Side-chain preferences of a minibinder against the ferric uptake regulation protein

A helical threonine, offering both a hydroxyl for hydrogen bonding and a methyl group for packing, marked the site studied on the ferric uptake regulation protein of an unclassified member of the Actinomycetota. The binder was a helical miniprotein of 72 residues.

Target sequence: MALDLQHVAAELAARGLRLTRQRRAVLEALADTPSSLSPLQLYEAARERCPELGLTTVYRTLEVLDEIGALRRVHGPDHCEGLMPVSAAHAHTVVCSACGRVAEFTACDVRRISAAAARETGYRITDHFLQLTGLCDRCAARRSAKRRA

Starting binder sequence: GIDEELDEFFERLREKLRGMTKEEARKAVEEVWERFKEELRRSARNEKERREKEQRLRMFKWILSLLVEEFR

A model of the two together, with the target as the first chain:
């Protein structure tokens, strides 16, 4: 599910909270990026929209988003964790190893992998998590241009 | 209230980390987090309760890493 301010506002209201200017700044910073955000990146982007934003508001806003399943953790190439909004249920990610851009995809036939894992381990497979690493189109183009130069 | 106490905690930690190298700040934040985990372990009656308390602090842990980077 993409980050939907109306949905988030409803979830805040259910918890006795309002969509304040500070909370909106956090949500808009998350919504505007094509990649995951580190904690500092999120804070700085949100403060550009709302300079009085405090860390407690960031923390509490993220708690609500996490509870409603609106956030995805992304592991970067240097093991740093970032956050991004979930755009679709059961989506998986591919992270660009050069620039950190993230794309989501839903095309996943995990049944063969699960069947093989079950045979090898004796476990009943009930869930999975998938993150791929690759190069985005822009970084792949840059690499090709460098090799020709 | 509780949010004012968190604001004060973040400000005190920010001031403590000021002037540290990134590595020093990382260690200090890790120590803060380890103390929180020890307190959760001691106060929890069982492993289920411990996991529930620790889960509520996921975003708290993530925010602490911001303070490591902020002083760069």
């Amino acid at each position: 599910m993409a980050l939907d301010l109306q949905h988030v506002a409803a979830e805040l209201a259910a918890r006795g909270l309002r969509l304040t200017r500070q909370r909106r700044a956090v949500l808009e910073a998350l919504a505007d990026t094509p990649s995951s955000l580190s904690p500092l990146q999120l804070y700085e982007a949100a403060r550009e929209r709302c300079p009085e934003l405090g860390l407690t508001t960031v923390y509490r806003t993220l708690e609500v988003l996490d509870e409603i399943g609106a956030l995805r953790r992304v592991h970067g190439p240097d093991h740093c964790e970032g956050l991004m909004p979930v755009s679709a249920a059961h989506a998986h990610t591919v992270v660009c190893s050069a620039c950190g851009r993230v794309a989501e995809f839903t095309a996943c036939d995990v049944r063969r992998i699960s069947a093989a894992a079950a045979r090898e381990t004796g476990y009943r497979i009930t869930d999975h998590f998938l993150q791929l690493t690759g190069l985005c189109d822009r970084c792949a183009a840059r690499r090709s241009a460098k090799r020709r130069a | 209230g509780i949010d004012e106490e968190l604001d004060e905690f973040f400000e005190r930690l920010r001031e403590k980390l000021r002037g540290m190298t990134k590595e020093e700040a990382r260690k200090a934040v890790e120590e803060v987090w380890e103390r929180f985990k020890e307190e959760l372990r001691r106060s929890a009656r069982n492993e289920k309760e411990r996991r529930e308390k620790e889960q509520r602090l996921r975003m708290f842990k993530w925010i602490l890493s911001l303070l490591v980077e902020e002083f760069r």

The binder met this threonine, Thr56, with its first helix, while its third helix lay against target residues including Pro39, Leu40 and Tyr59. Each round made one mutation in the reference, the best design up to that point. All structures and effects on binding were computed, and none was tested by experiment.

The first round changed aspartate 7 to leucine in the binder's first helix, where the aspartate hydrogen-bonded to target Thr56 through both side chain and backbone. Introduced into the reference, the mutation produced a large loss in predicted binding. The variant could not be placed reliably on the target, probably because a hydrocarbon side chain could not replace a polar anchor.

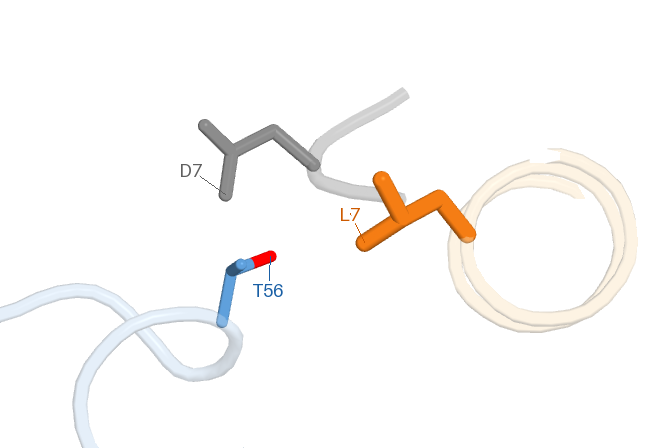
Aspartate 7 (gray) to leucine (orange) beside target Thr56 (blue), with the variant laid onto the earlier pose. The close-ups each come from a single predicted structure, whose polar contacts are dashed; some don't hold up in repeat predictions, and the text doesn't count them.

The next mutation, leucine 6 to glutamate, replaced a side chain resting against target Thr56 and Tyr59. Benchmarked against the reference, the variant ranked about equally for predicted binding and was not kept. The glutamate only grazed Thr56, but the binder shifted and its Asp7 gained a hydrogen bond to the backbone of target Leu55, which may have offset the lost packing.

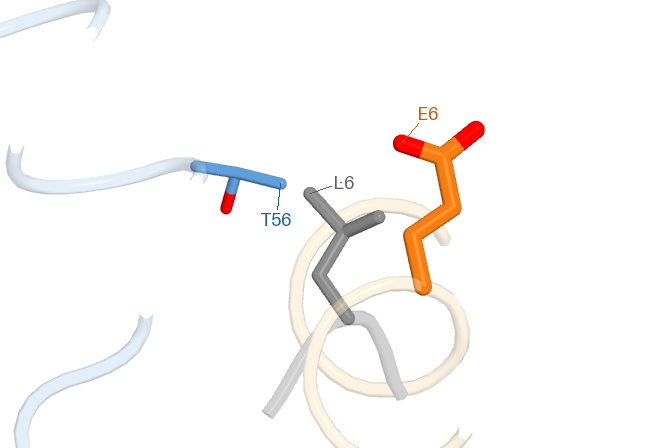
Leucine 6 to glutamate beside target Thr56, with the old binder laid onto the new pose.

In the third helix, glutamate 69 to histidine altered a residue lying against target Leu40. Scoring suggested poorer binding in the model. Histidine still touched Leu40, so the contacts did not explain the decline.

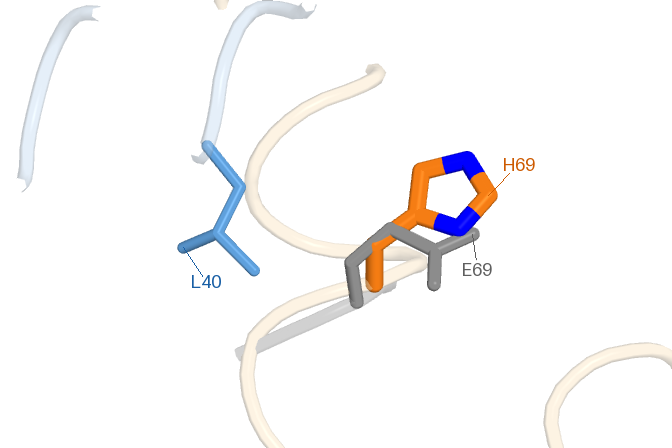
Glutamate 69 to histidine beside target Leu40.

Leucine 66 to valine shortened a third-helix side chain that contacted target Pro39, Leu40, Tyr43 and Leu55. For predicted binding the mutation was beneficial, and the variant became the reference. Valine retained Pro39 and Leu40, while binder Ile63 exchanged target Tyr59 for Leu55. The smaller residue may have let the helix settle more favorably.

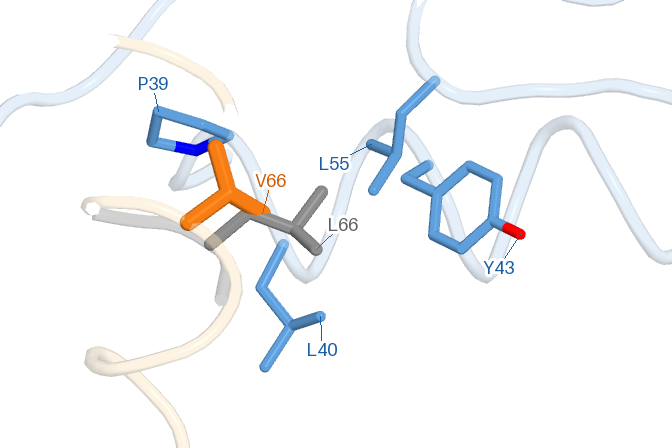
Leucine 66 to valine among target Pro39, Leu40, Tyr43 and Leu55.

Valine 66 to aspartate then placed a charge where the valine met target Pro39 and Leu40. In the new reference this produced essentially no net change in computed binding, and valine stayed. In a shifted pose, aspartate touched target Leu40 and Tyr59 and hydrogen-bonded to the latter. That bond may have compensated for lost nonpolar contact, and compactness perhaps mattered more here than hydrophobicity.

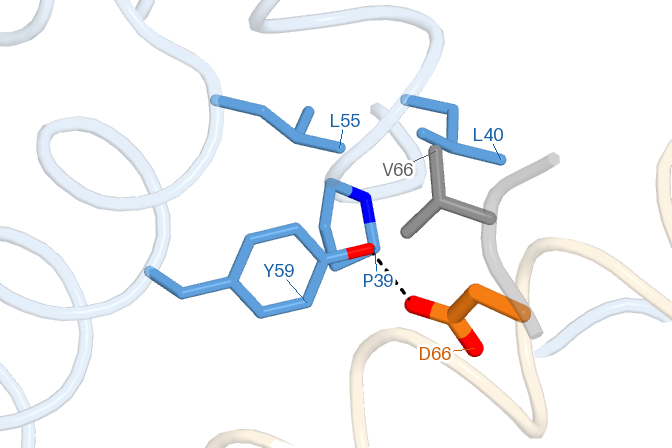
Valine 66 to aspartate among target Pro39, Leu40, Leu55 and Tyr59.

Methionine 59 to glycine removed a third-helix side chain that now lay across target Thr56, Tyr59 and Arg60. The variant ranked far below the reference for predicted binding. Glycine kept only a marginal contact with Tyr59. Lost packing was the likely cause, possibly compounded by the tendency of glycine to destabilize helices.

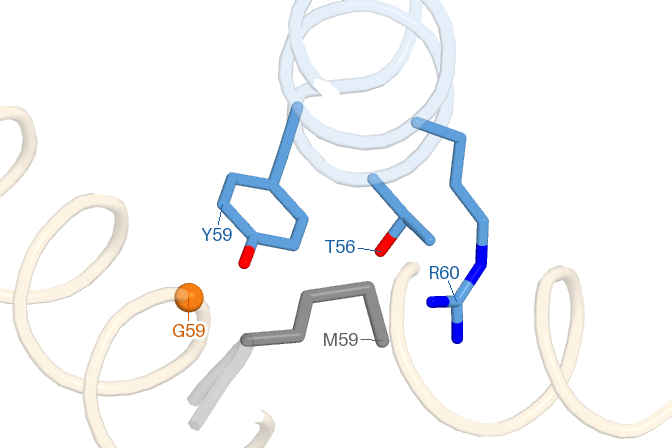
Binder methionine 59 to glycine, with target Thr56, Tyr59 and Arg60.

Next to it, arginine 58 to leucine changed a residue that only brushed target Tyr59 in the reference. The prediction pointed to poorer binding. Leucine made slight contact with target Arg73, and binder Met59 and Ile63 gained packing against target Leu83 and Tyr59, respectively. These contacts did not account for the loss, although a nonpolar residue may have been ill suited to the rim of the interface.

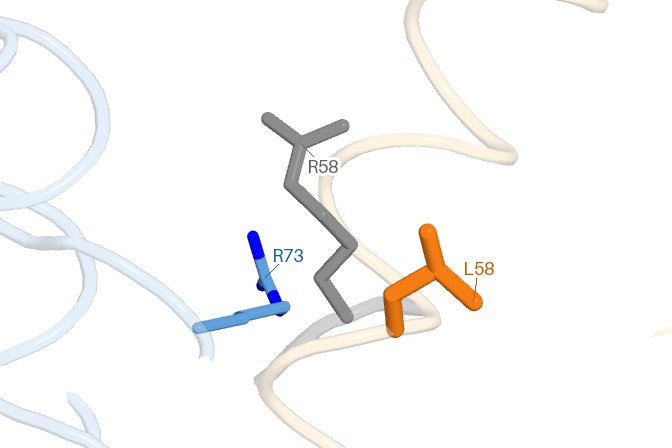
Arginine 58 to leucine near target Arg73, with the old binder laid onto the new pose.

Valine 68 to leucine involved a third-helix position with no persistent target contact. The mutation was beneficial for modelled binding and was carried forward into the reference. Leucine made no lasting contact either, so the effect was presumably indirect, perhaps through its greater helix propensity or better packing within the binder.

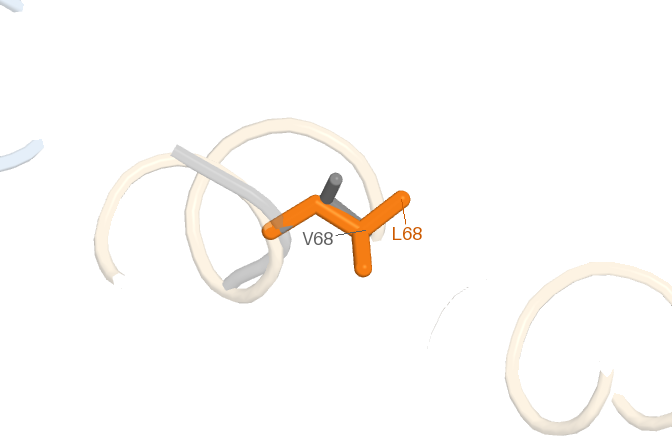
Valine 68 to leucine, with no target residue close enough to be drawn.

Glutamate 70 to proline replaced a residue near the end of the third helix that touched target Leu40 and sat close to the like-charged Glu44. It produced no appreciable change in predicted binding and was set aside. Proline kept the Leu40 contact, and relief of charge repulsion may have balanced its cost to the helix.

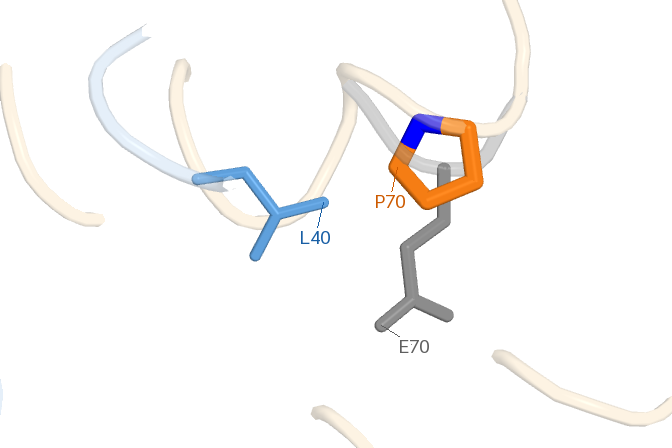
Glutamate 70 to proline beside target Leu40.

The following round changed aspartate 7 to glycine. By then the aspartate lay against target Gly54 and Thr56, hydrogen-bonding to the Thr56 side chain and the backbone of Leu55 and Thr56. Against the reference, the variant ranked far lower for computed binding. Glycine bonded to Thr56 only through its own backbone, and the pose shifted. Binder Leu6 and Phe10 gained packing, but Glu11 lost its links to target Tyr43 and Arg47, and Arg14 its salt bridge to target Glu44. The carboxylate thus appeared to position the whole first helix.

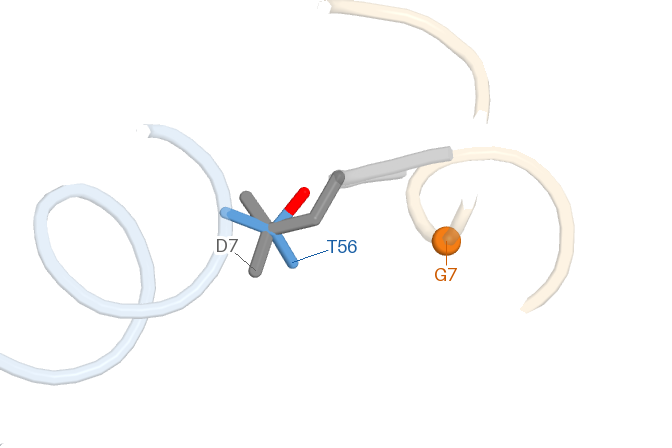
Aspartate 7 to glycine beside target Thr56, with the old binder laid onto the new pose.

Aspartate 7 to threonine offered a hydroxyl to the same target segment, Gly54 to Thr56. Scoring suggested much poorer predicted binding. Threonine still hydrogen-bonded to Thr56, but the bonds to the target backbone disappeared, the pose moved, and binder Glu11 and Arg14 again lost their partners. A lone hydroxyl apparently could not stand in for two charged oxygens.

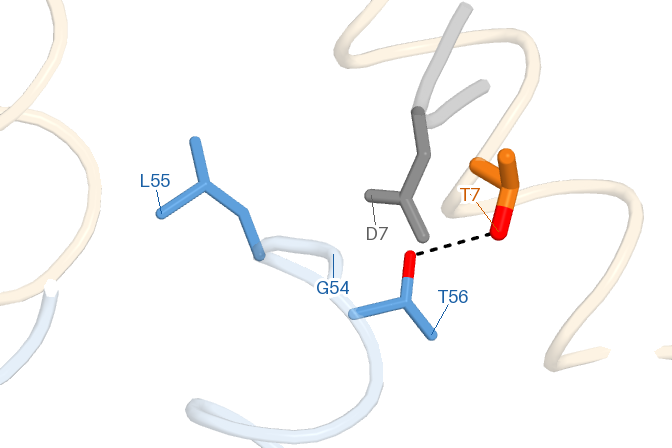
Aspartate 7 to threonine beside target Gly54, Leu55 and Thr56.

Aspartate 7 to isoleucine put a branched hydrocarbon into that network around target Leu55 and Thr56. For modelled binding it was strongly detrimental. The binder adopted a different pose, with isoleucine against target Thr56, Tyr59 and Arg60. As with the other replacements here, loss of the carboxylate's hydrogen bonds was the simplest explanation.

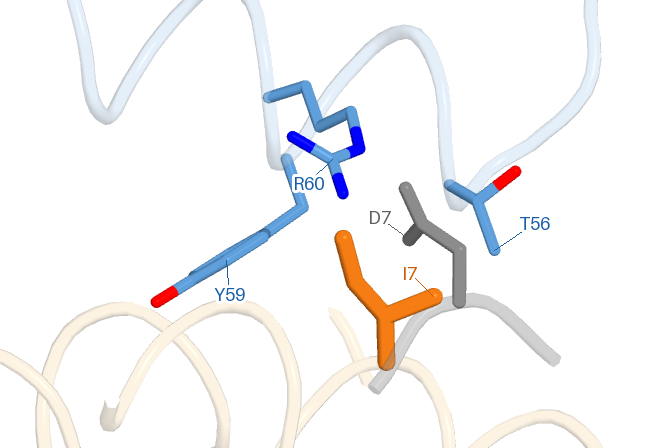
Aspartate 7 to isoleucine near target Thr56, Tyr59 and Arg60, with the old binder laid onto the new pose.

Glutamate 34 to glutamine neutralized a second-helix residue that had no stable contact with the target. Introduced into the reference, it left predicted binding about the same and was not retained. Glutamine also stayed off the interface, which probably explained the tolerance.

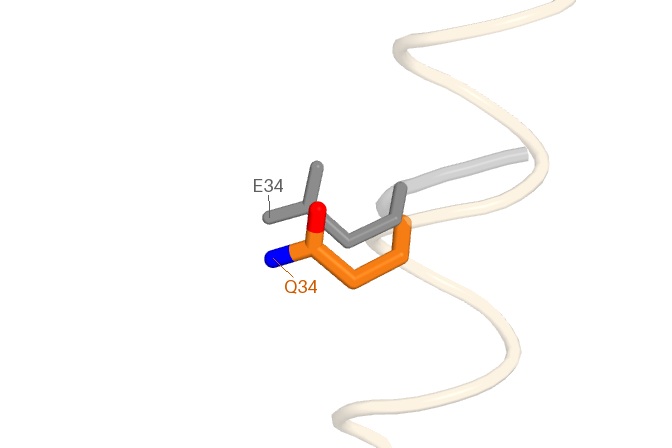
Glutamate 34 to glutamine, with no target residue near enough to be shown.

Serine 65 to asparagine affected a third-helix position that likewise lacked a regular target partner. The variant ranked about level with the reference for computed binding and was not adopted. Asparagine found no partner either, so exchanging these small polar residues seemed to matter little.

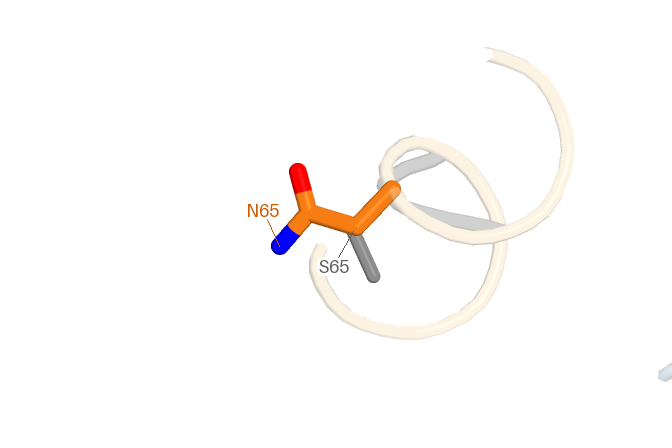
Serine 65 to asparagine, with no target residue within drawing distance.

Lysine 16 to arginine changed a first-helix residue outside the interface. The prediction suggested essentially unchanged binding, and lysine remained. Arginine preserved the charge and formed no consistent target contact, presumably leaving the interface undisturbed.

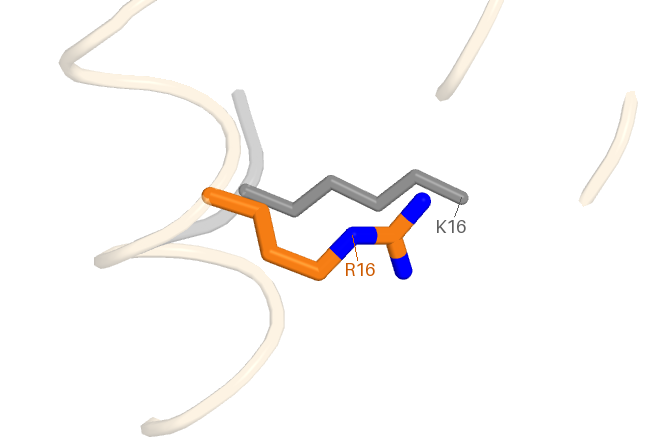
Lysine 16 to arginine, with no target residue close enough to appear.

Arginine 58 to glutamine returned to the side chain that skimmed target Tyr59. For predicted binding it was about neutral, and the reference stood. Glutamine touched Tyr59 just as lightly. Taken with the leucine result, this suggested that polarity mattered more here than positive charge.

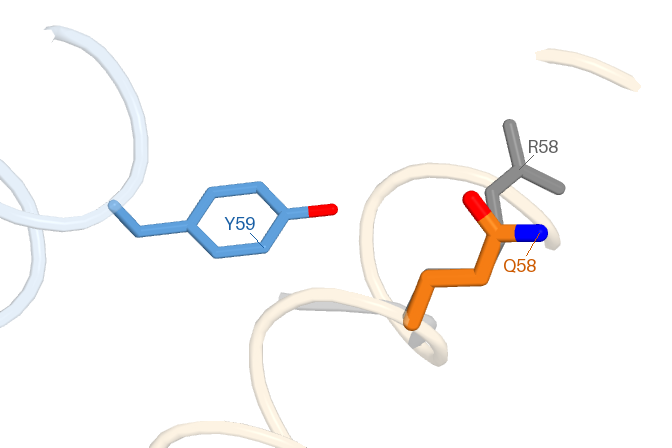
Arginine 58 to glutamine near target Tyr59.

Glutamate 69 to arginine reversed the charge of a residue that now hydrogen-bonded to target Ser38 and the Leu40 backbone while resting on Leu40. In the reference, the mutation produced a loss in computed binding. Arginine made only glancing contact with target Pro39 and Glu81, and binder Trp62 lost its packing against target Val58. Since histidine had also fared worse, this spot probably favored a carboxylate as a hydrogen-bond acceptor.

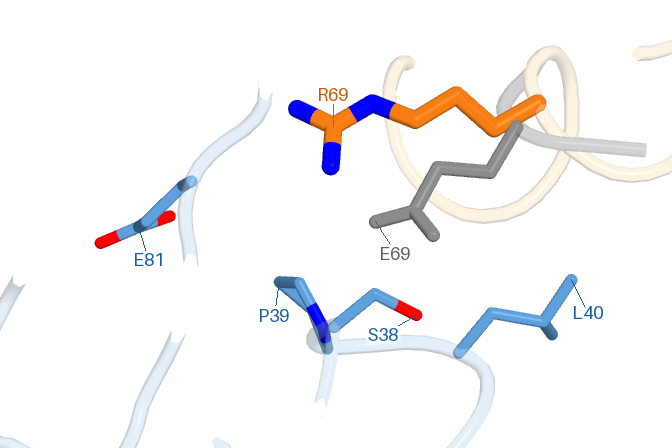
Glutamate 69 to arginine among target Ser38, Pro39, Leu40 and Glu81.

The best design therefore carried two mutations, leucine 66 to valine and valine 68 to leucine. It ranked far above the starting binder for predicted binding, and its interface was modelled with confidence.

Final binder sequence: GIDEELDEFFERLREKLRGMTKEEARKAVEEVWERFKEELRRSARNEKERREKEQRLRMFKWILSVLLEEFR

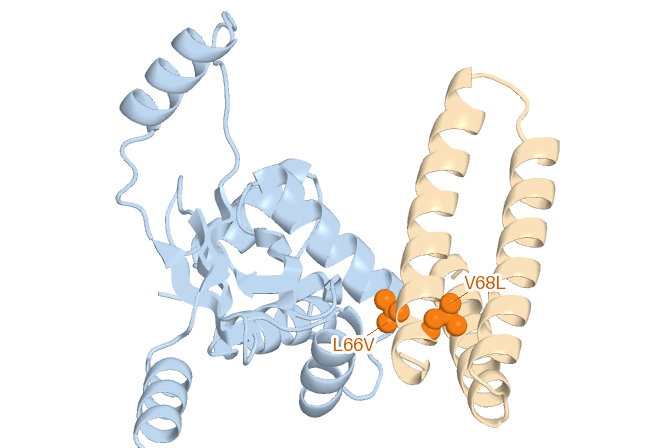
The final complex, with the target in pale blue, the binder in pale orange and the side chains that differ from the start as orange spheres.

The predictions favored, above all, a binder with aspartate at position 7, hydrogen-bonded to target Leu55 and Thr56, and a substantial side chain such as methionine at 59, covering target Thr56, Tyr59 and Arg60. They also favored glutamate at 69 beside target Ser38 and Leu40, a compact residue at 66, a polar one at 58, and leucine over valine at 68, off the interface. Binder Trp62 and Ile63 supplied further packing, and Asp3, Glu11 and Arg14 formed salt bridges with target Arg60, Arg47 and Glu44, respectively, although none of these positions was varied. The changes to avoid, according to the models, were removing the carboxylate at 7 or 69, stripping the side chain from 59, and placing leucine at 58 or 66.